The target is the ESX-1 secretion-associated protein from Mycobacteriales.

Target sequence: MAPVLKADLDAIRTLATDLTNAANDIRGIDVNRTFAGLLAGLKGSDVAAACETAEIQIEAALNAVAMRVDALAQKNTEAVRTVGITDEQYADSISGLLKL

Starting minibinder sequence: SKKEKKEKEIIEELQQLLEELKKAKDLKEFLAVFIKLAKVFKAAADTPNSKEFHKELAKIAKEILPEFRKVTTKIEKDGATKSLKLFKVLQKQ

Predicted structure:
């Protein structure tokens, strides 16, 4: 394998590792525990309702983002394995992954 | 009164932290600010407070969600941009 090609493949593998680590960091965020004291102290108020809604939506958004970042990492690993896929095919694969 | 002065100080601190959330450049910086903000919210919940104070707390709580979406969307976009850039370099081989 030519040194330039190996370095480019290593950069993609490094990005995949970094993205996997970012997904794991996102999954490690415990939003429920962070807001728990506020919800208990203000139960029944507009504040508690707003915080409860925000907590649910934030957790859902974090889980969805972590899943998409993890899938992006997997796409980079697959791209290394399939030398020959076109730029357009790879870009379409990534664009489809990031759509909500 | 002492109560009203303390409530104003708490709201001002929360507003300052919310502005810091808006300025966060990455997830690490964002989470550090978010934790500080959540601690102030918890302290506020431990004391009796006025109706106006509750309205201001609710307003600030509602502003947090879009800031989470902004920072996580940035992570996705930056990752995708880097992925496409590196793949194009690989295709030149």
């Amino acid at each position: 394998m030519a040194p330039v090609l190996k370095a480019d493949l290593d950069a993609i593998r490094t990005l995949a590792t970094d993205l996997t680590n970012a997904a794991n960091d996102i999954r490690g965020i415990d939003v429920n525990r962070t807001f728990a004291g506020l919800l208990a102290g203000l139960k029944g108020s507009d504040v508690a309702a707003a915080c409860e809604t925000a907590e649910i939506q934030i957790e859902a958004a974090l889980n969805a983002v972590a899943m998409r970042v993890d899938a992006l990492a997997q796409k980079n690993t697959e791209a290394v394995r399939t030398v020959g896929i076109t730029d357009e095919q790879y870009a379409d694969s990534i664009s489809g992954l990031l759509k909500l | 009164s002492k109560k009203e002065k303390k409530e104003k100080e708490i709201i001002e601190e929360l507003q300052q932290l919310l502005e810091e959330l808006k300025k966060a450049k990455d997830l690490k910086e964002f989470l550090a600010v978010f934790i500080k903000l959540a601690k102030v919210f918890k302290a506020a919940a431990d004391t009796p407070n006025s109706k106006e104070f509750h309205k201001e707390l609710a307003k600030i709580a509602k502003e947090i969600l879009p800031e989470f979406r902004k920072v996580t969307t940035k992570i996705e976009k930056d990752g995708a941009t880097k992925s496409l850039k590196l793949f194009k370099v690989l295709q030149k081989q």

All structures and effects on binding here are computed predictions, not measurements.

## Design 1

Q: True or false: replacing N with M at position 49, in a binder loop, would boost affinity for the target.

A: False; predicted affinity stays level. The starting design cannot be placed reliably on the target. M49 is modelled against target L42, but this hydrophobic contact brings no clear benefit, and the starting design remains the current lead.

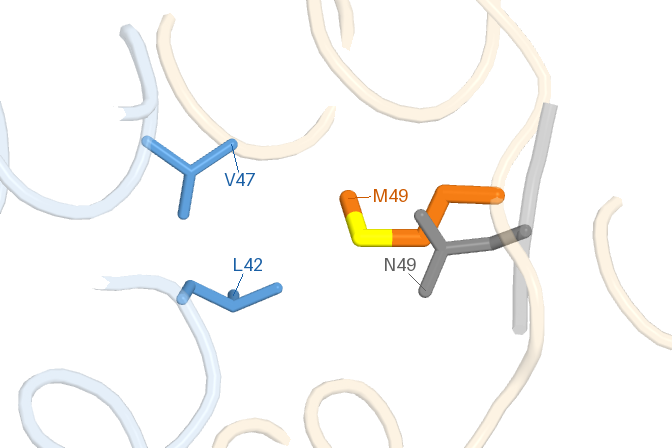
N to M at position 49, with the old side chain gray, the new one orange, and target L42 and V47 blue. Here and below, any dashes link polar atoms that lie close in one sampled model; some don't hold up in repeat predictions, and the text doesn't count them.

## Design 2

Q: What's the likely effect of S to E at position 83, in the binder's third helix?

A: Likely a loss in binding. The replacement adds length and negative charge, but neither version has a dependable placement on the target, so contacts cannot explain the decline.

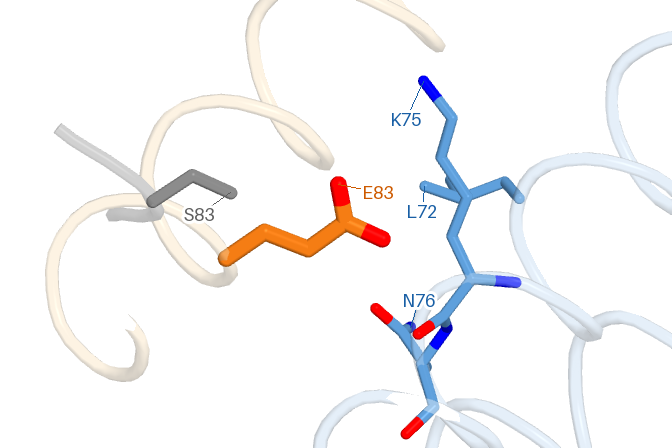
S to E at position 83, with target L72, K75 and N76, the old binder overlaid on the new pose.

## Design 3

Q: If the current lead acquires A to I at position 61, in helix 3, which direction would binding move?

A: Sharply upward, most likely. The previously uncertain binder now takes a defined position, with I61 nestled against target F35, A50 and C51. The larger, branched side chain probably fills a hydrophobic hollow that alanine cannot. This design becomes the current lead.

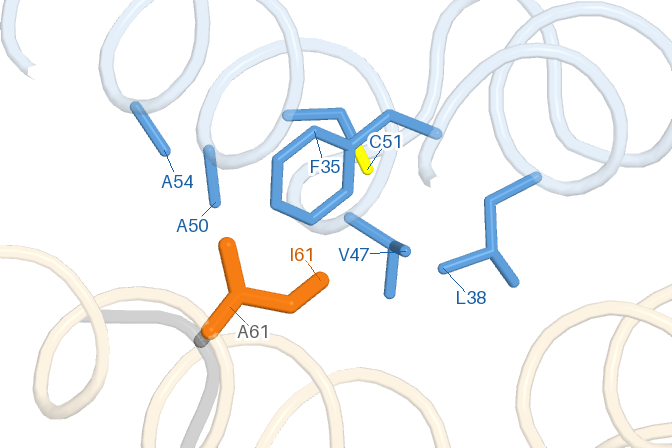
A to I at position 61, with target F35, L38, V47, A50, C51 and A54.

## Design 4

Q: Would F to Y at position 68, in helix 3, be considered an affinity-maturing change?

A: No, it erodes predicted affinity. F68 lies against target I29, I58 and L62, while Y68 loses I29. Binder F41 gains target F35, but the added hydroxyl probably fits poorly among these nonpolar side chains.

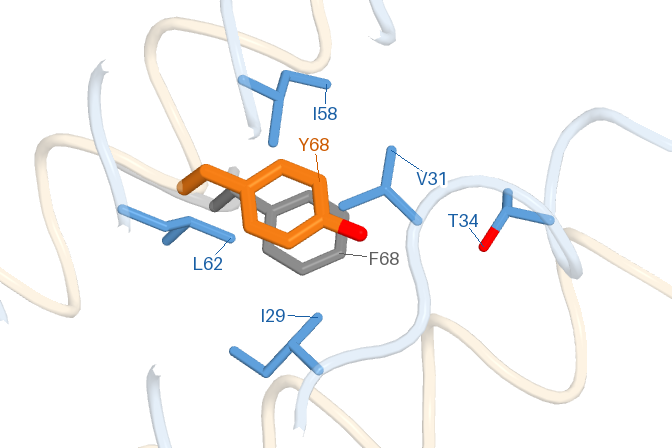
F to Y at position 68, with target I29, I58 and L62.

## Design 5

Q: Suppose L is replaced with Y at position 65, in helix 3. Would that be an upgrade for binding?

A: No, the prediction is more of a wash. Both side chains rest on target Q57 and I58, suggesting room for a ring here. Elsewhere, target F35 loses binder I61 and gains binder F41. L65 stays.

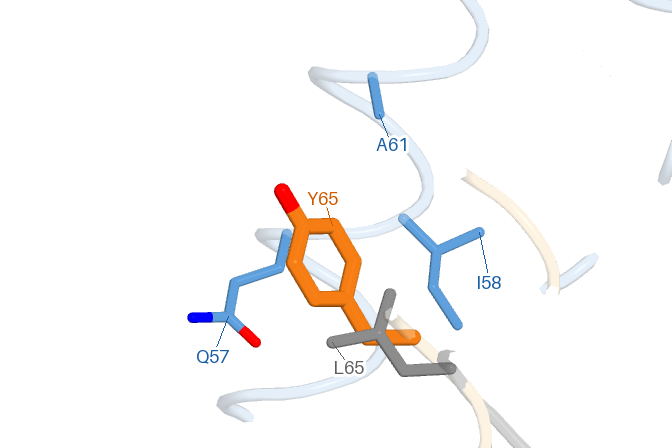
L to Y at position 65, with target Q57, I58 and A61.

## Design 6

Q: Does L to Q at position 90, late in helix 3, weaken the interaction with the target?

A: Yes, it greatly weakens the modelled interaction. L90 sits among target L9, I12 and V83, whereas polar Q90 meets L5 and D8. Binder Q93 also loses its contact with L5 and its hydrogen bond to D8. Vacating the hydrophobic patch probably outweighs new contacts from binder F41 and K62 to target F35 and A50, respectively.

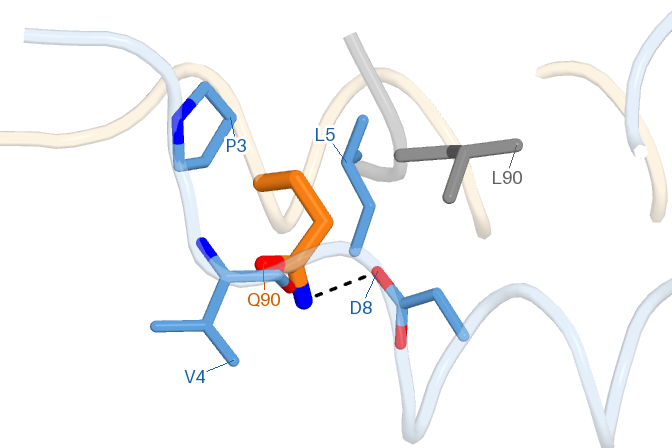
L to Q at position 90, with target L5 and D8, the old binder overlaid on the new pose.

## Design 7

Q: True or false: F to D at position 41, in helix 2, together with R to Q at position 69, in helix 3, would boost affinity.

A: False; predicted affinity falls steeply. F41 leans on target L38; D41 touches G37 and L38 and hydrogen bonds to the L38 backbone. R69 grazes target A61, while Q69 has no lasting contact. Neighboring contacts also rearrange, with binder A45 leaving target L38 and binder F68 leaving target I29. Putting a charge beside a nonpolar surface is a plausible cause, but the two replacements are not tested separately.

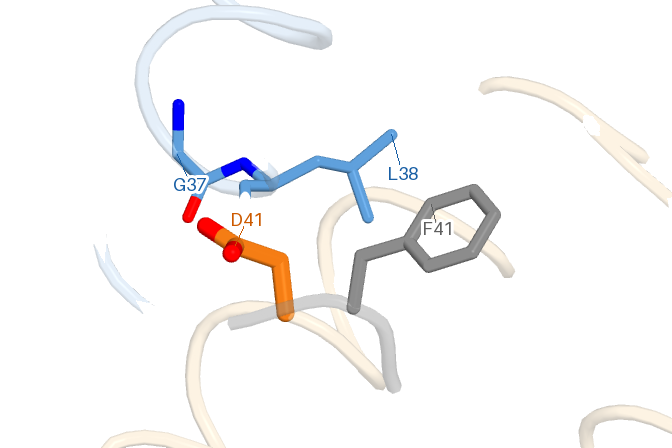
F to D at position 41, with target G37 and L38, the old binder overlaid on the new pose.

## Design 8

Q: What's the likely effect of K to W at position 82, in helix 3?

A: Likely a large loss in binding. K82 lies against target L15, but with W82 the binder can no longer be placed reliably. A rigid ring may not fit where lysine's flexible chain does, though no new contacts are available to confirm this.

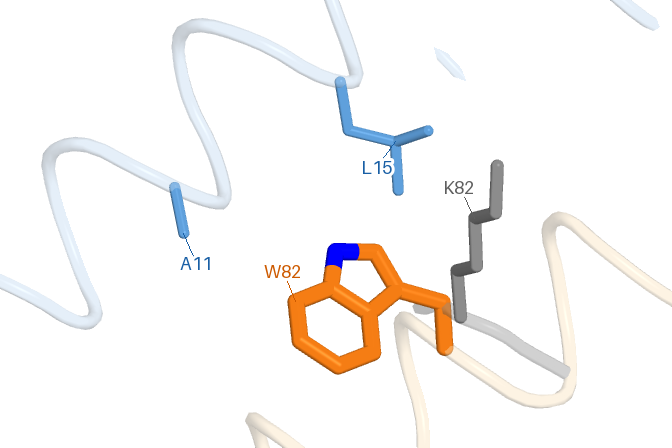
K to W at position 82, with target A11 and L15.

## Design 9

Q: If the current lead acquires L to Y at position 57, in helix 3, which way would binding move?

A: Far downward, most likely. L57 contacts target V47, and with Y57 the binder's placement becomes uncertain. Tyrosine may be too bulky or polar for this spot.

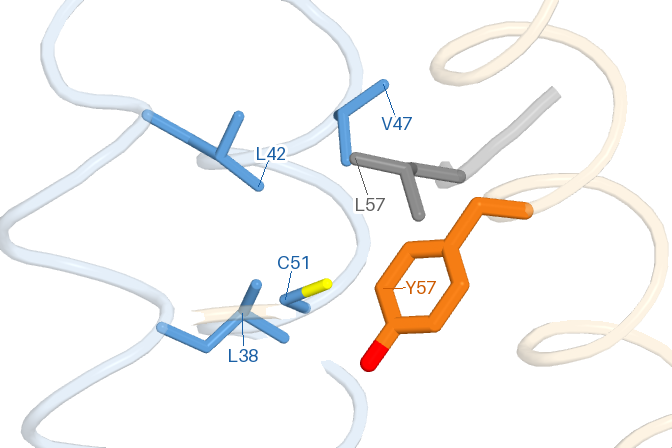
L to Y at position 57, with target L38, L42, V47 and C51.

## Design 10

Q: Would R to V at position 69, in helix 3, count as an affinity-maturing change?

A: Yes, it is predicted to mature affinity. Both residues only brush target A61, but binder F41 now reaches target F35 and binder T72 reaches target L62. The benefit may therefore be indirect, through closer packing elsewhere. V69 joins I61 in the current lead.

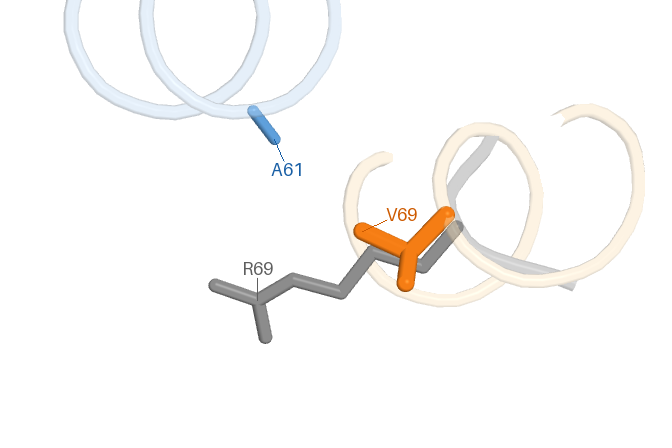
R to V at position 69, with target A61.

## Design 11

Q: Suppose I is replaced with V at position 61. Would that be an upgrade?

A: No, it is expected to be a wash. V61 keeps isoleucine's contacts with target F35, A50 and C51, and binder A58 settles against target V47. Either branched side chain appears sufficient here. The current lead keeps I61.

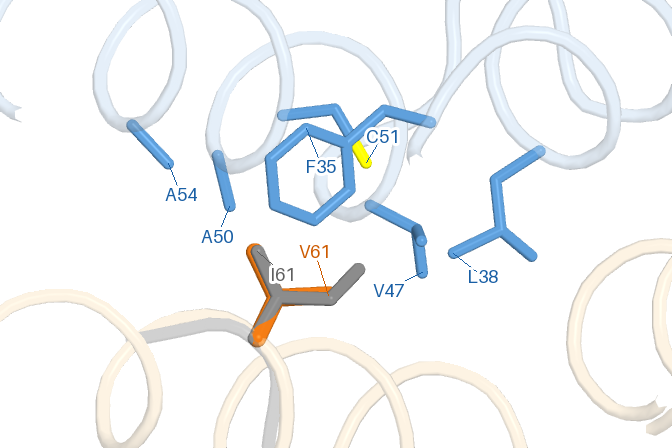
I to V at position 61, with target F35, A50 and C51.

## Design 12

Q: Does E to D at position 76, in helix 3, weaken the interaction?

A: Yes, the predicted interaction is much weaker. E76 lies along target R68 and forms a salt bridge with it. The shorter D76 keeps the bridge but loses the packing, and binder F41 and I64 both lose target F35. Reach seems to matter beyond simply having the charge.

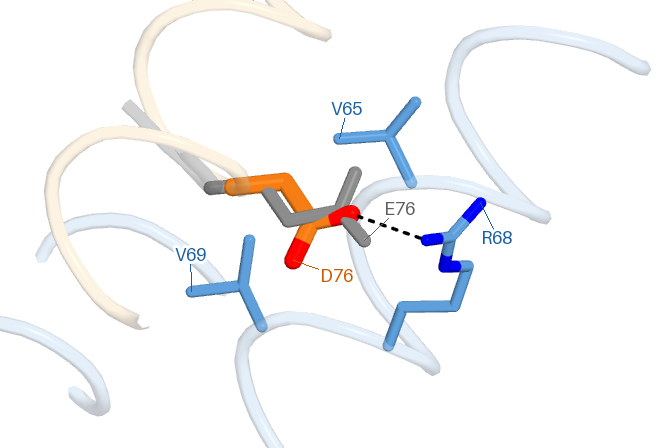
E to D at position 76, with target V65, R68 and V69.

## Design 13

Q: True or false: L to K at position 27, in helix 2, would boost affinity.

A: False; computed affinity drops sharply. L27 covers target I29, whereas K27 turns to target D25 and forms a salt bridge. Binder I64 loses target F35, while binder L84 gains target I94. The new contacts apparently cannot make up for the lost hydrophobic packing.

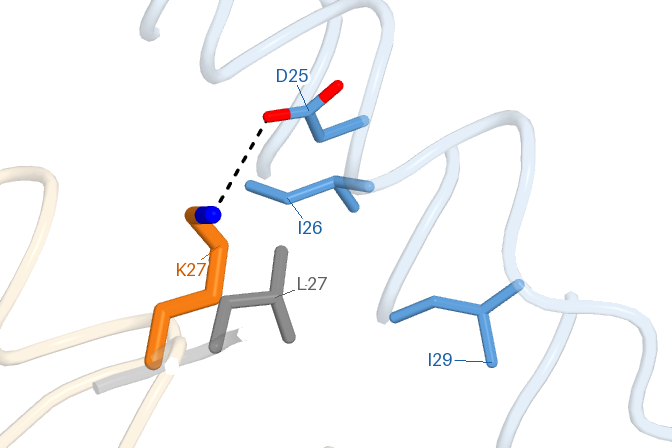
L to K at position 27, with target D25, I26 and I29.

## Design 14

Q: What's the likely effect of L to Y at position 65, now that the current lead carries V69?

A: Likely no real change. Tyrosine again matches leucine's contacts with target Q57 and I58, so the site seems to tolerate the ring without rewarding it. L65 is retained.

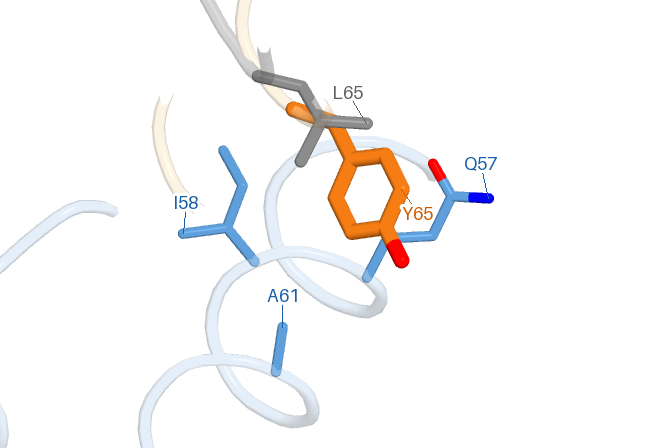
L to Y at position 65, with target Q57, I58 and A61.

## Design 15

Q: If the current lead acquires H to G at position 54 and F to V at position 87, both in helix 3, where would binding move?

A: Downward, most likely. H54 contacts target L42, S45 and V47, while G54 scarcely reaches V47. F87 rests on target A79, while V87 only skims I12 and N76. Binder I64 also loses target F35. Both replacements remove packing surface, so either or both could be responsible.

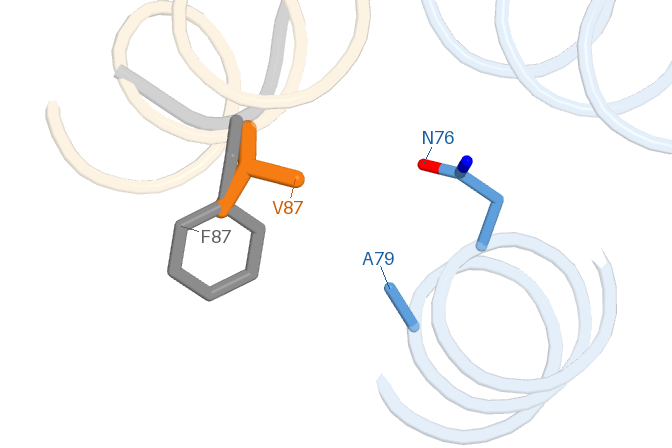
F to V at position 87, with target N76 and A79.

## Design 16

Q: Would A to G at position 38, in helix 2, plus H to Q at position 54, in helix 3, be affinity-maturing?

A: Yes, the pair raises predicted affinity. G38 reduces alanine's contact with target T34 to a light touch, and Q54 keeps target V47 while giving up L42 and S45. Binder F34 gains target V31. The helix may sit more favorably, but the contacts do not clearly explain the gain or single out either replacement. Both enter the current lead.

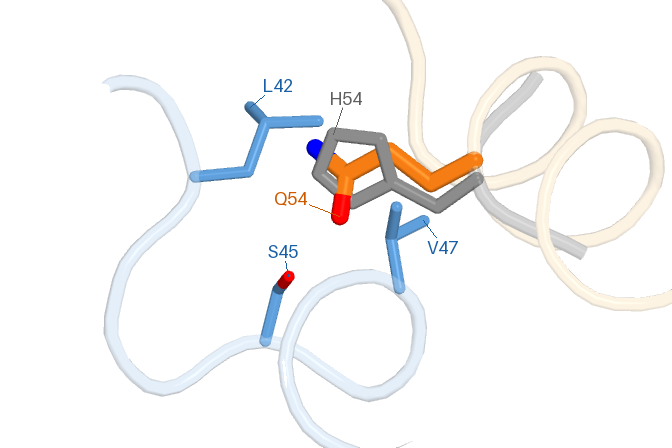
H to Q at position 54, with target L42, S45 and V47.

## Design 17

Q: Suppose the binder takes L to P at position 27, in helix 2, and K to R at position 77, in helix 3. Would that be an upgrade?

A: No, a major downgrade is predicted. P27 trades leucine's contact with target I29 for D25 and I26, and neither residue at position 77 steadily touches the target. Binder F68 loses I29 and binder T72 loses I26, although binder K28 gains D25 and binder F34 gains I29. Poorer coverage of I29 may contribute, but neither replacement is isolated.

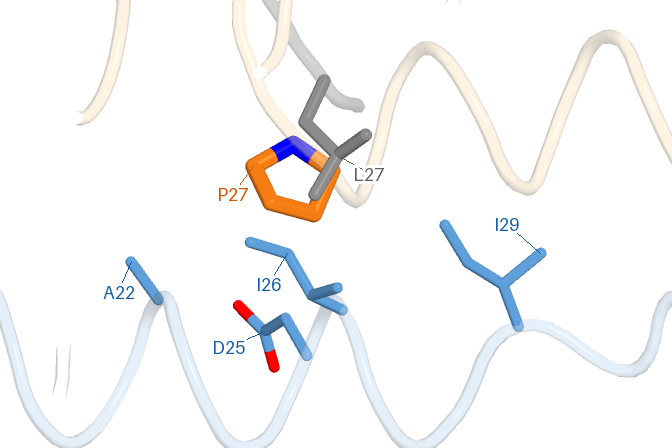
L to P at position 27, with target A22, D25, I26 and I29.

## Design 18

Q: Does A to V at position 58, in helix 3, weaken the interaction?

A: No, the modelled interaction is essentially unaffected. A58 lightly touches target V47 and A50, while V58 presses against both and D46. The extra contact brings no evident advantage, so A58 stays.

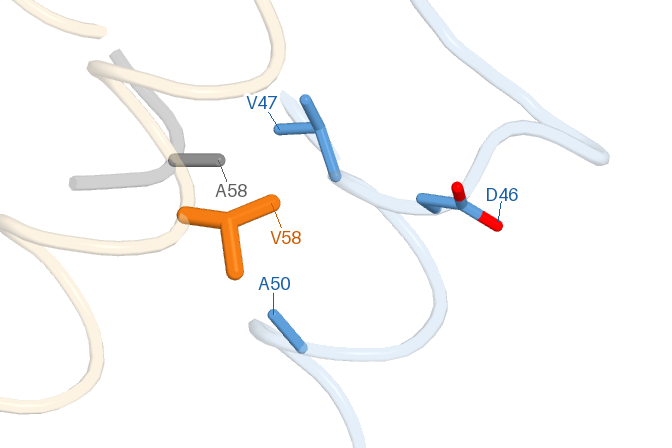
A to V at position 58, with target D46, V47 and A50.

## Design 19

Q: True or false: L to P at position 27 with F to L at position 30, both in helix 2, would boost affinity.

A: False; predicted affinity holds level. Position 27 leaves target I29 for A22, D25 and I26, while L30 reaches I29, where F30 has no stable target contact. Binder K28 gains a salt bridge to D25, binder F34 shifts from target V31 to I29, and binder F68 and T72 again lose I29 and I26. L30 may offset the proline by covering I29, though this design also lacks the R77 of design 17. Neither replacement is kept.

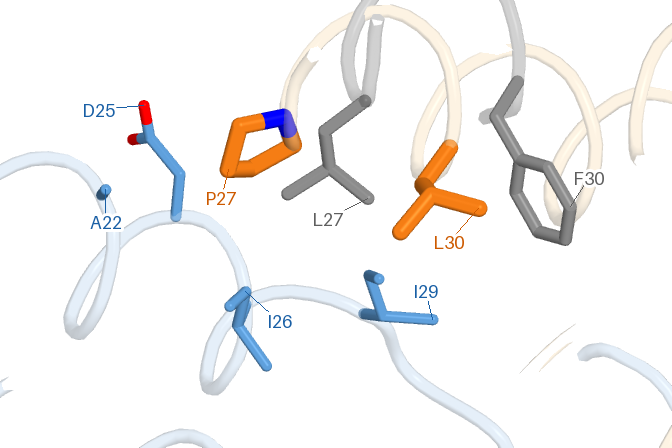
L to P at position 27 and F to L at position 30, with target A22, D25, I26 and I29.

## The final design

Design 16 is the best overall and is predicted to bind far better than the start, with a confidently modelled interface. It carries A to G at position 38, H to Q at position 54, A to I at position 61 and R to V at position 69.

Final sequence: SKKEKKEKEIIEELQQLLEELKKAKDLKEFLAVFIKLGKVFKAAADTPNSKEFQKELAKIIKEILPEFVKVTTKIEKDGATKSLKLFKVLQKQ

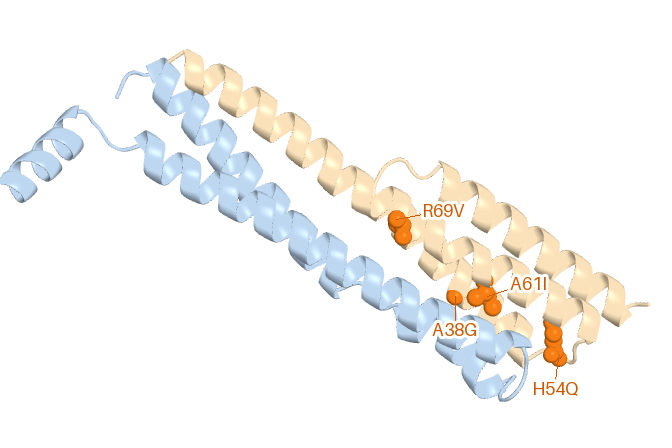
The final complex, with the target pale blue, the binder pale orange and side chains that differ from the start as orange spheres.

## What this target wants

The predictions favor a long, mostly hydrophobic face on binder helices 2 and 3. Central to it is a branched residue, I or V, at position 61, against target F35, A50 and C51. Around it, they favor binder L57 on target V47, F68 on I29, I58 and L62, and L90 on L9, I12 and V83. Target I29 also appears to need a leucine from binder position 27 or perhaps 30. Binder F41 and F87 seem worth keeping, though that evidence comes from paired replacements.

Among charged binder residues, the predictions favor long side chains that also pack: E76 against target R68 and K82 against target L15. They prefer V to R at position 69, and favor G38 and Q54 as a pair. Positions 58 and 65 accept the larger residues tried without benefit.

The predictions argue against Y at binder position 57 or 68, W at 82, K at 27, Q at 90, D at 76 and, in the starting design, E at 83. In these models, a new salt bridge or hydrogen bond is no dependable substitute for hydrophobic packing.